The starting design was an antibody Fv set against a largely helical face of a bacterial STAS domain-containing protein. Every structure and outcome that follows was computed, and none was measured.

Target sequence: MYKLKMDASKNRLYITMVGFFNYEEIKKWSDETIAMTKKLKPGYAVITDISQFKPTTPEGTKEIERVQVYFKTSGVGTGVRVVGDNVLSALQFKRMSVISGYDPINMATLAEAEKLLDSQK

Starting design, numbered sequentially along each chain: VH: QVQLVQSGAEVKKPGASVKVSCKASGYTFADYITGWFRQAPGQGLEWIGDIKALYGVINYNEIFKGKATMTADTSTNTAYMELSSLRSEDTAVYYCSRDSGGGYFDYWGQGTLVTVSS VL: DIQMTQRPDSLSASVGDRVTMSCKSSQSYPFKNLLAYATTWYQQKPGQPPKLLIYWLSTRASGVPDRFSGSGSGTDFTFTISSLQPEDIATYYCQNSLKLPPTFGQGTKVEIK

The heavy chain supplied most of the charge pairs. Its Asp50 and Asp99 both met target Arg95, Lys52 met Glu65, and Asp31 met Lys62, while its Ile33, Tyr55 and Val57 gathered around target Ile99. The light chain made mostly nonpolar contacts, with Leu34, Tyr37 and Trp56 covering the target helix that carries Val87, Leu88 and Leu91.

We begin with heavy-chain Y55R and light-chain Y29H, which together were predicted to destabilize the complex severely. Tyr55, in CDR-H2, had lain against target Glu65 and Ile99 and hydrogen-bonded to the backbone of Lys62 and Arg66. Tyr29, in CDR-L1, had only grazed target Lys94 and Asn106. The variant could not be placed reliably on the target. Losing the better-connected ring is the likelier cause, though the pair cannot be separated.

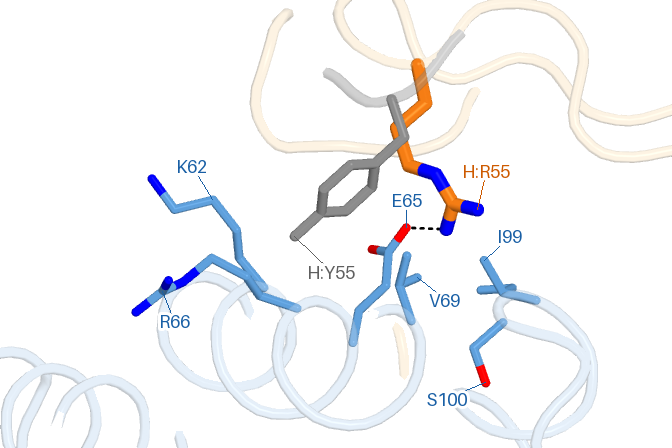
Heavy-chain Y55R near target Lys62, Glu65, Arg66 and Ile99, with the old side chain gray, the new one orange and target residues blue. Each close-up shows one of several predicted models, with close polar atoms joined by dashes; the text goes by what most predictions agree on, which may be fewer bonds.

With heavy-chain Y32W and G102Y, predicted affinity rose sharply. Trp32, in CDR-H1, rested on target Pro58 as the tyrosine had. In CDR-H3, Gly102 had scarcely reached target Arg95, whereas Tyr102 lay across Leu91 and Gln92. A ring covering exposed helix surface is a plausible source of the gain, but the tryptophan may have contributed too. This variant became the parent, our running best.

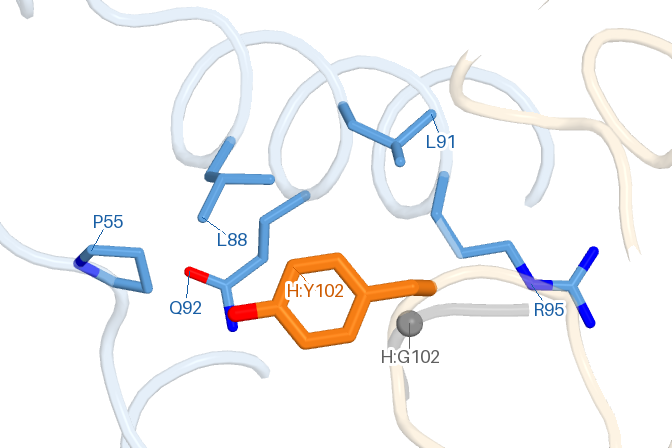
Heavy-chain G102Y among target Leu88, Leu91, Gln92 and Arg95.

Heavy-chain D99S sent computed binding steeply down. Asp99, in CDR-H3, had formed a salt bridge with target Arg95, and with serine there the model found no dependable arrangement of the complex. Serine is short and neutral, so the result suggests that Arg95 needed this carboxylate even with heavy-chain Asp50 still available. The parent stayed.

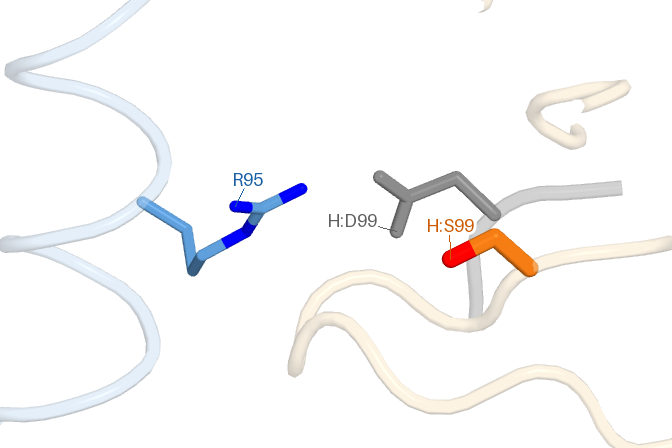
Heavy-chain D99S beside target Arg95.

A variant carrying heavy-chain Y55I and light-chain L34E was predicted to bind much more weakly. Tyr55 had leaned on target Glu65, while the isoleucine touched Ile99 instead. In CDR-L1, Leu34 had covered target Leu91, but the glutamate merely brushed Val87. Light-chain Lys99 also came close to the like charge of target Lys94. Removing the ring or putting an acid on a greasy patch could each have been costly, and neither change was kept.

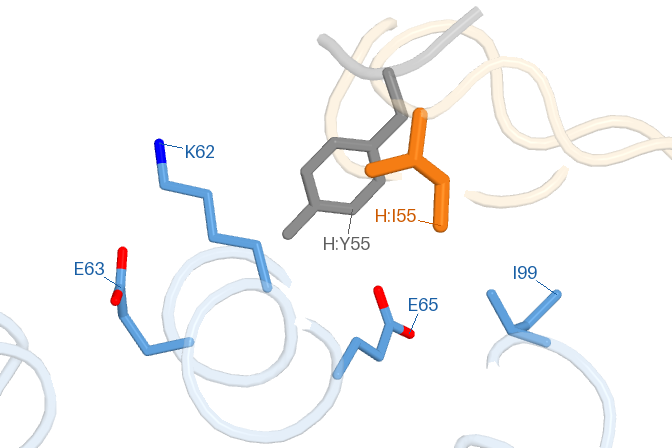
Heavy-chain Y55I with target Lys62, Glu63, Glu65 and Ile99.

For heavy-chain D31L, computed binding went up. In the parent, this CDR-H1 aspartate sat against target Pro58 and Glu59, placing one negative charge next to another. Leucine kept both contacts without the charge, which probably relieved repulsion and suited the nonpolar proline ring. Leu31 joined Trp32 and Tyr102 in the new parent.

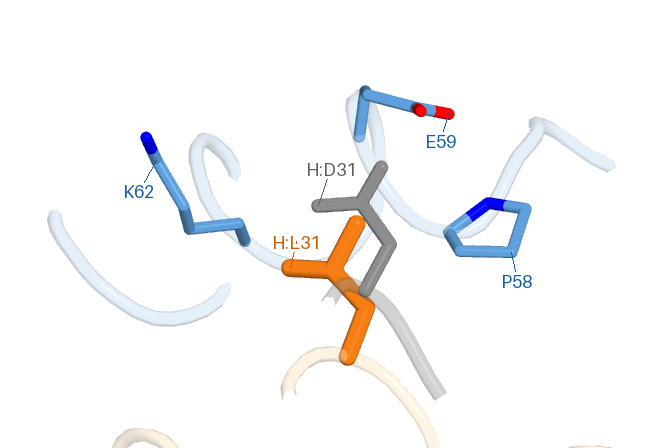
Heavy-chain D31L facing target Pro58, Glu59 and Lys62.

Predicted affinity held about level with heavy-chain I58F. Ile58, in CDR-H2, had touched target Val98 and Ile99, and phenylalanine made no lasting contact. Meanwhile heavy-chain Lys52 settled against Ile99, and Tyr55 gained a hydrogen bond to the backbone of target Lys62. Either the isoleucine's contacts mattered little or its neighbors compensated. The parent was retained.

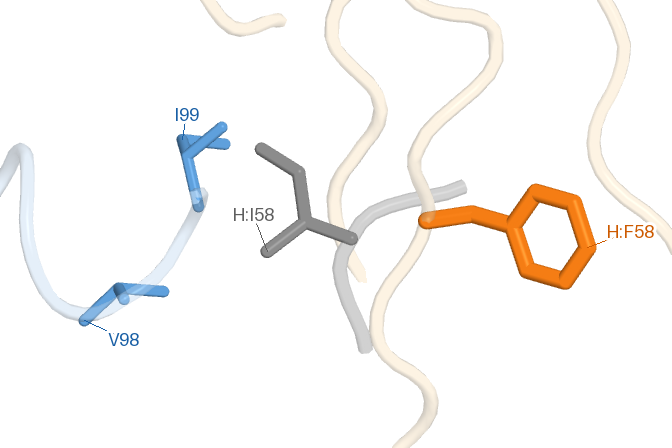
Heavy-chain I58F near target Val98 and Ile99.

Heavy-chain I33L and G101K, made together, brought a large fall in predicted affinity. Leu33, in CDR-H1, met target Ile99 just as isoleucine had. Gly101, in CDR-H3, had been at the fringe of target Gln92 and Arg95, while lysine reached Pro58 and hydrogen-bonded to Thr61. However, heavy-chain Leu31 lost Pro58, and Tyr55 and Ile58 lost Ile99. The new contacts seem to have come at the expense of existing ones, though either change could have been responsible. Both were dropped.

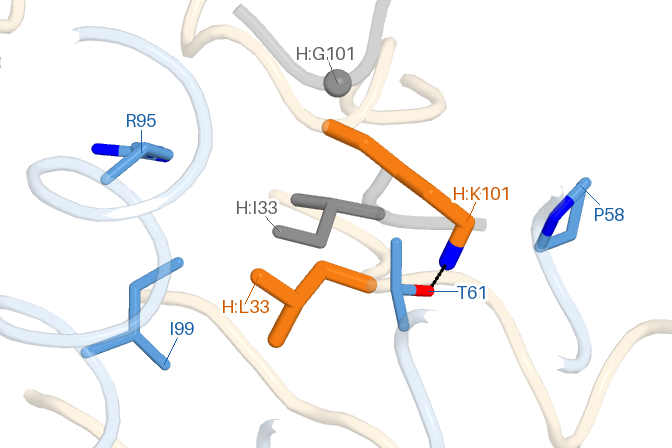
Heavy-chain G101K and I33L with target Pro58, Thr61, Arg95 and Ile99.

The CDR-H3 pair G101L and Y102N was predicted to destabilize the complex greatly. Leu101 reached target Pro58, which glycine had not, but Asn102 gave up the tyrosine's hold on Leu91 and only skimmed Gln92 and Arg95. Heavy-chain Tyr55 also lost its hydrogen bond to target Glu65, and Ile58 left Ile99. A small polar amide would be a poor cover for a leucine, although filling position 101 may also have strained the loop. The parent stood.

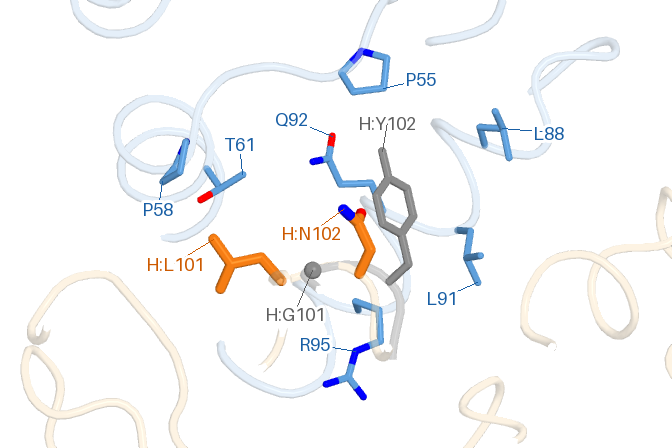
Heavy-chain G101L and Y102N near target Pro58, Leu91, Gln92 and Arg95.

Computed binding went far down with heavy-chain G103I, also in CDR-H3. Glycine had hardly touched target Arg95, and isoleucine pressed against it. At target Ile99, heavy-chain Lys52 gained contact as Ile58 lost it. Those contacts do not explain so large a loss. Perhaps a branched side chain crowded the arginine's salt bridges, or the loop needed glycine's backbone freedom. Gly103 remained.

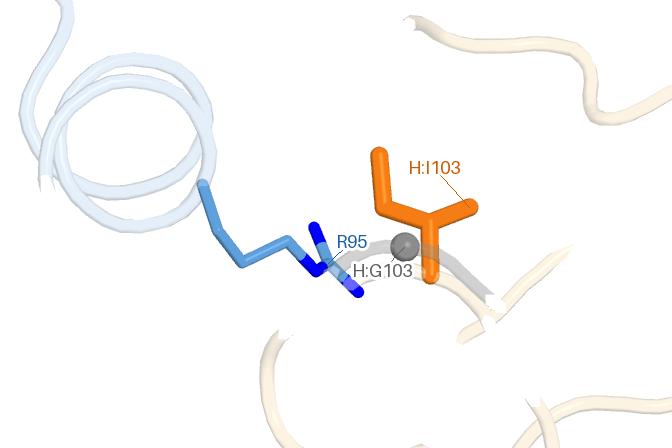
Heavy-chain G103I beside target Arg95.

Heavy-chain Y55D was predicted to bind far more weakly than the parent. Tyrosine had hydrogen-bonded to target Glu65 and lain against both it and Ile99. Aspartate offered neither interaction and set its negative charge beside the glutamate, probably turning attraction into repulsion. Heavy-chain Val57 took Ile58's place against Ile99, and the variant was set aside.

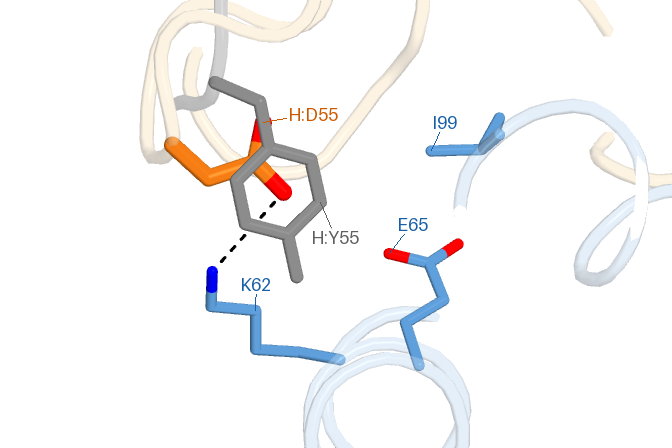
Heavy-chain Y55D with target Lys62, Glu65 and Ile99.

Predicted affinity fell heavily with heavy-chain L31E. Leucine had rested on target Pro58 and Glu59. Glutamate formed a salt bridge with Lys62, but it also brought a like charge close to Glu59, and heavy-chain Tyr55 lost its Glu65 hydrogen bond and its Ile99 contact. Both acids tried here fared worse than leucine, suggesting that the nearby lysine could not offset the neighboring glutamate. Leu31 stayed.

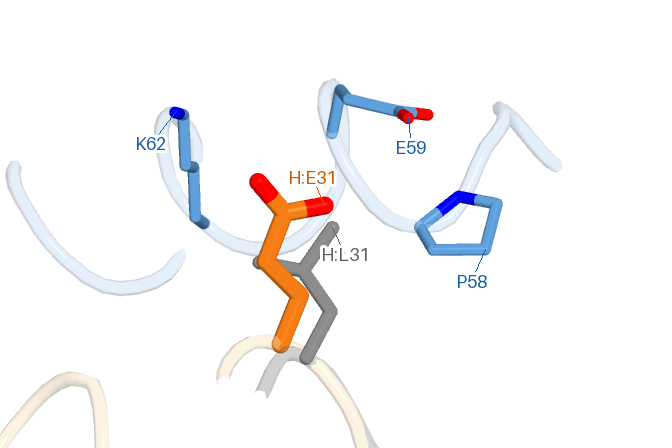
Heavy-chain L31E facing target Pro58, Glu59 and Lys62.

With heavy-chain Y55L, computed binding went down. Leucine had no hydroxyl to offer target Glu65 and only glanced off it and Ile99, both of which tyrosine had engaged. The loss was milder than with aspartate, as we might expect without a charge conflict. Hydrophobicity alone apparently could not replace the ring's reach and hydrogen bond, and Tyr55 was kept.

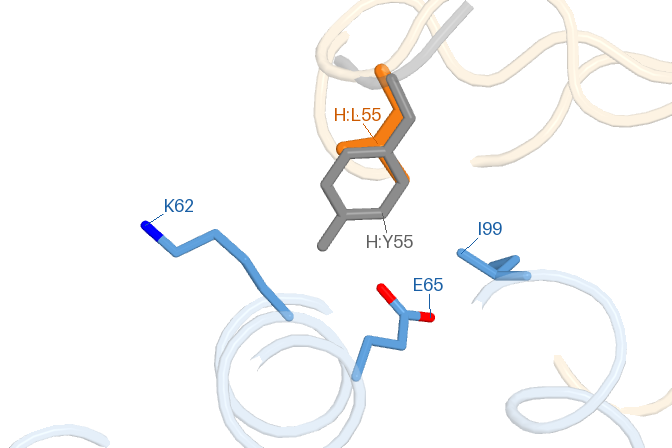
Heavy-chain Y55L near target Lys62, Glu65 and Ile99.

Heavy-chain I58T was predicted to stabilize the complex. Threonine gave up the isoleucine's contacts with target Val98 and Ile99 and made no persistent ones of its own. Elsewhere in the heavy chain, Ile33 gained target Arg95 and Lys52 gained Ile99, while Tyr55 no longer lay against Glu65 but kept the hydrogen bond. Phenylalanine had also let go of the target without helping, so a small polar residue may have let the loop settle better, though the contacts leave this open. This became the parent.

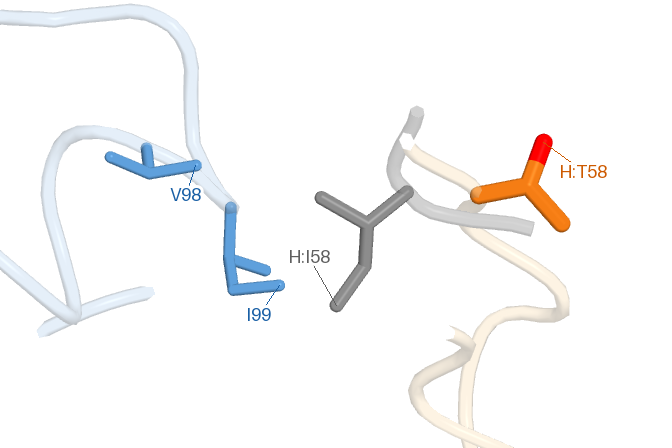
Heavy-chain I58T near target Val98 and Ile99.

Light-chain L34I left computed binding essentially unchanged. Isoleucine covered target Val87 and Leu91 just as leucine had, suggesting that this nonpolar patch accepted either branching pattern. The parent kept Leu34.

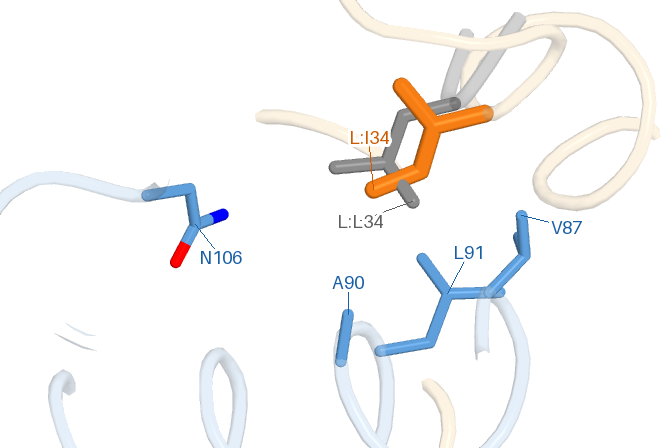
Light-chain L34I among target Val87, Ala90, Leu91 and Asn106.

The best design overall therefore carried heavy-chain D31L, Y32W, I58T and G102Y, with the light chain unchanged. Its interface was modelled with confidence, and it was predicted to bind far more tightly than the starting design.

Final design: VH: QVQLVQSGAEVKKPGASVKVSCKASGYTFALWITGWFRQAPGQGLEWIGDIKALYGVTNYNEIFKGKATMTADTSTNTAYMELSSLRSEDTAVYYCSRDSGYGYFDYWGQGTLVTVSS VL: DIQMTQRPDSLSASVGDRVTMSCKSSQSYPFKNLLAYATTWYQQKPGQPPKLLIYWLSTRASGVPDRFSGSGSGTDFTFTISSLQPEDIATYYCQNSLKLPPTFGQGTKVEIK

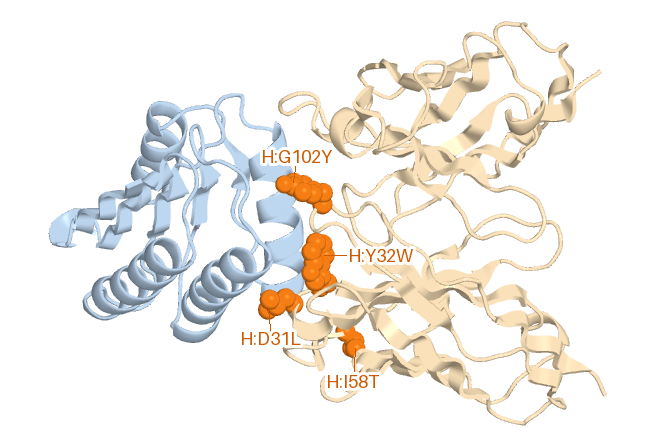
The whole final complex, with the target pale blue, the binder pale orange and side chains that differ from the start as orange spheres.

So what did this target want? The predictions favored acids around target Arg95, with heavy-chain Asp99 working alongside Asp50. They favored tyrosine at heavy-chain 55, spanning target Glu65 and Ile99, and a neutral, nonpolar residue at heavy-chain 31, over Pro58 and Glu59. Heavy-chain Trp32 on Pro58 and Tyr102 on Leu91 and Gln92 were favored as a pair, and small, polar threonine at heavy-chain 58. Target Val87 and Leu91 suited a branched hydrocarbon at light-chain 34. Heavy-chain Lys52 on Glu65, light-chain Lys32 on Asp85 and light-chain Phe31 by Val83 and Met107 were present in the final model but never varied.

The predictions argued against acids facing target Glu59 or Glu65, against removing the charge of heavy-chain Asp99, and against bulk at heavy-chain Gly103. Larger residues at heavy-chain Gly101 and an acid at light-chain 34 also looked unfavorable, though each was tried only alongside another change.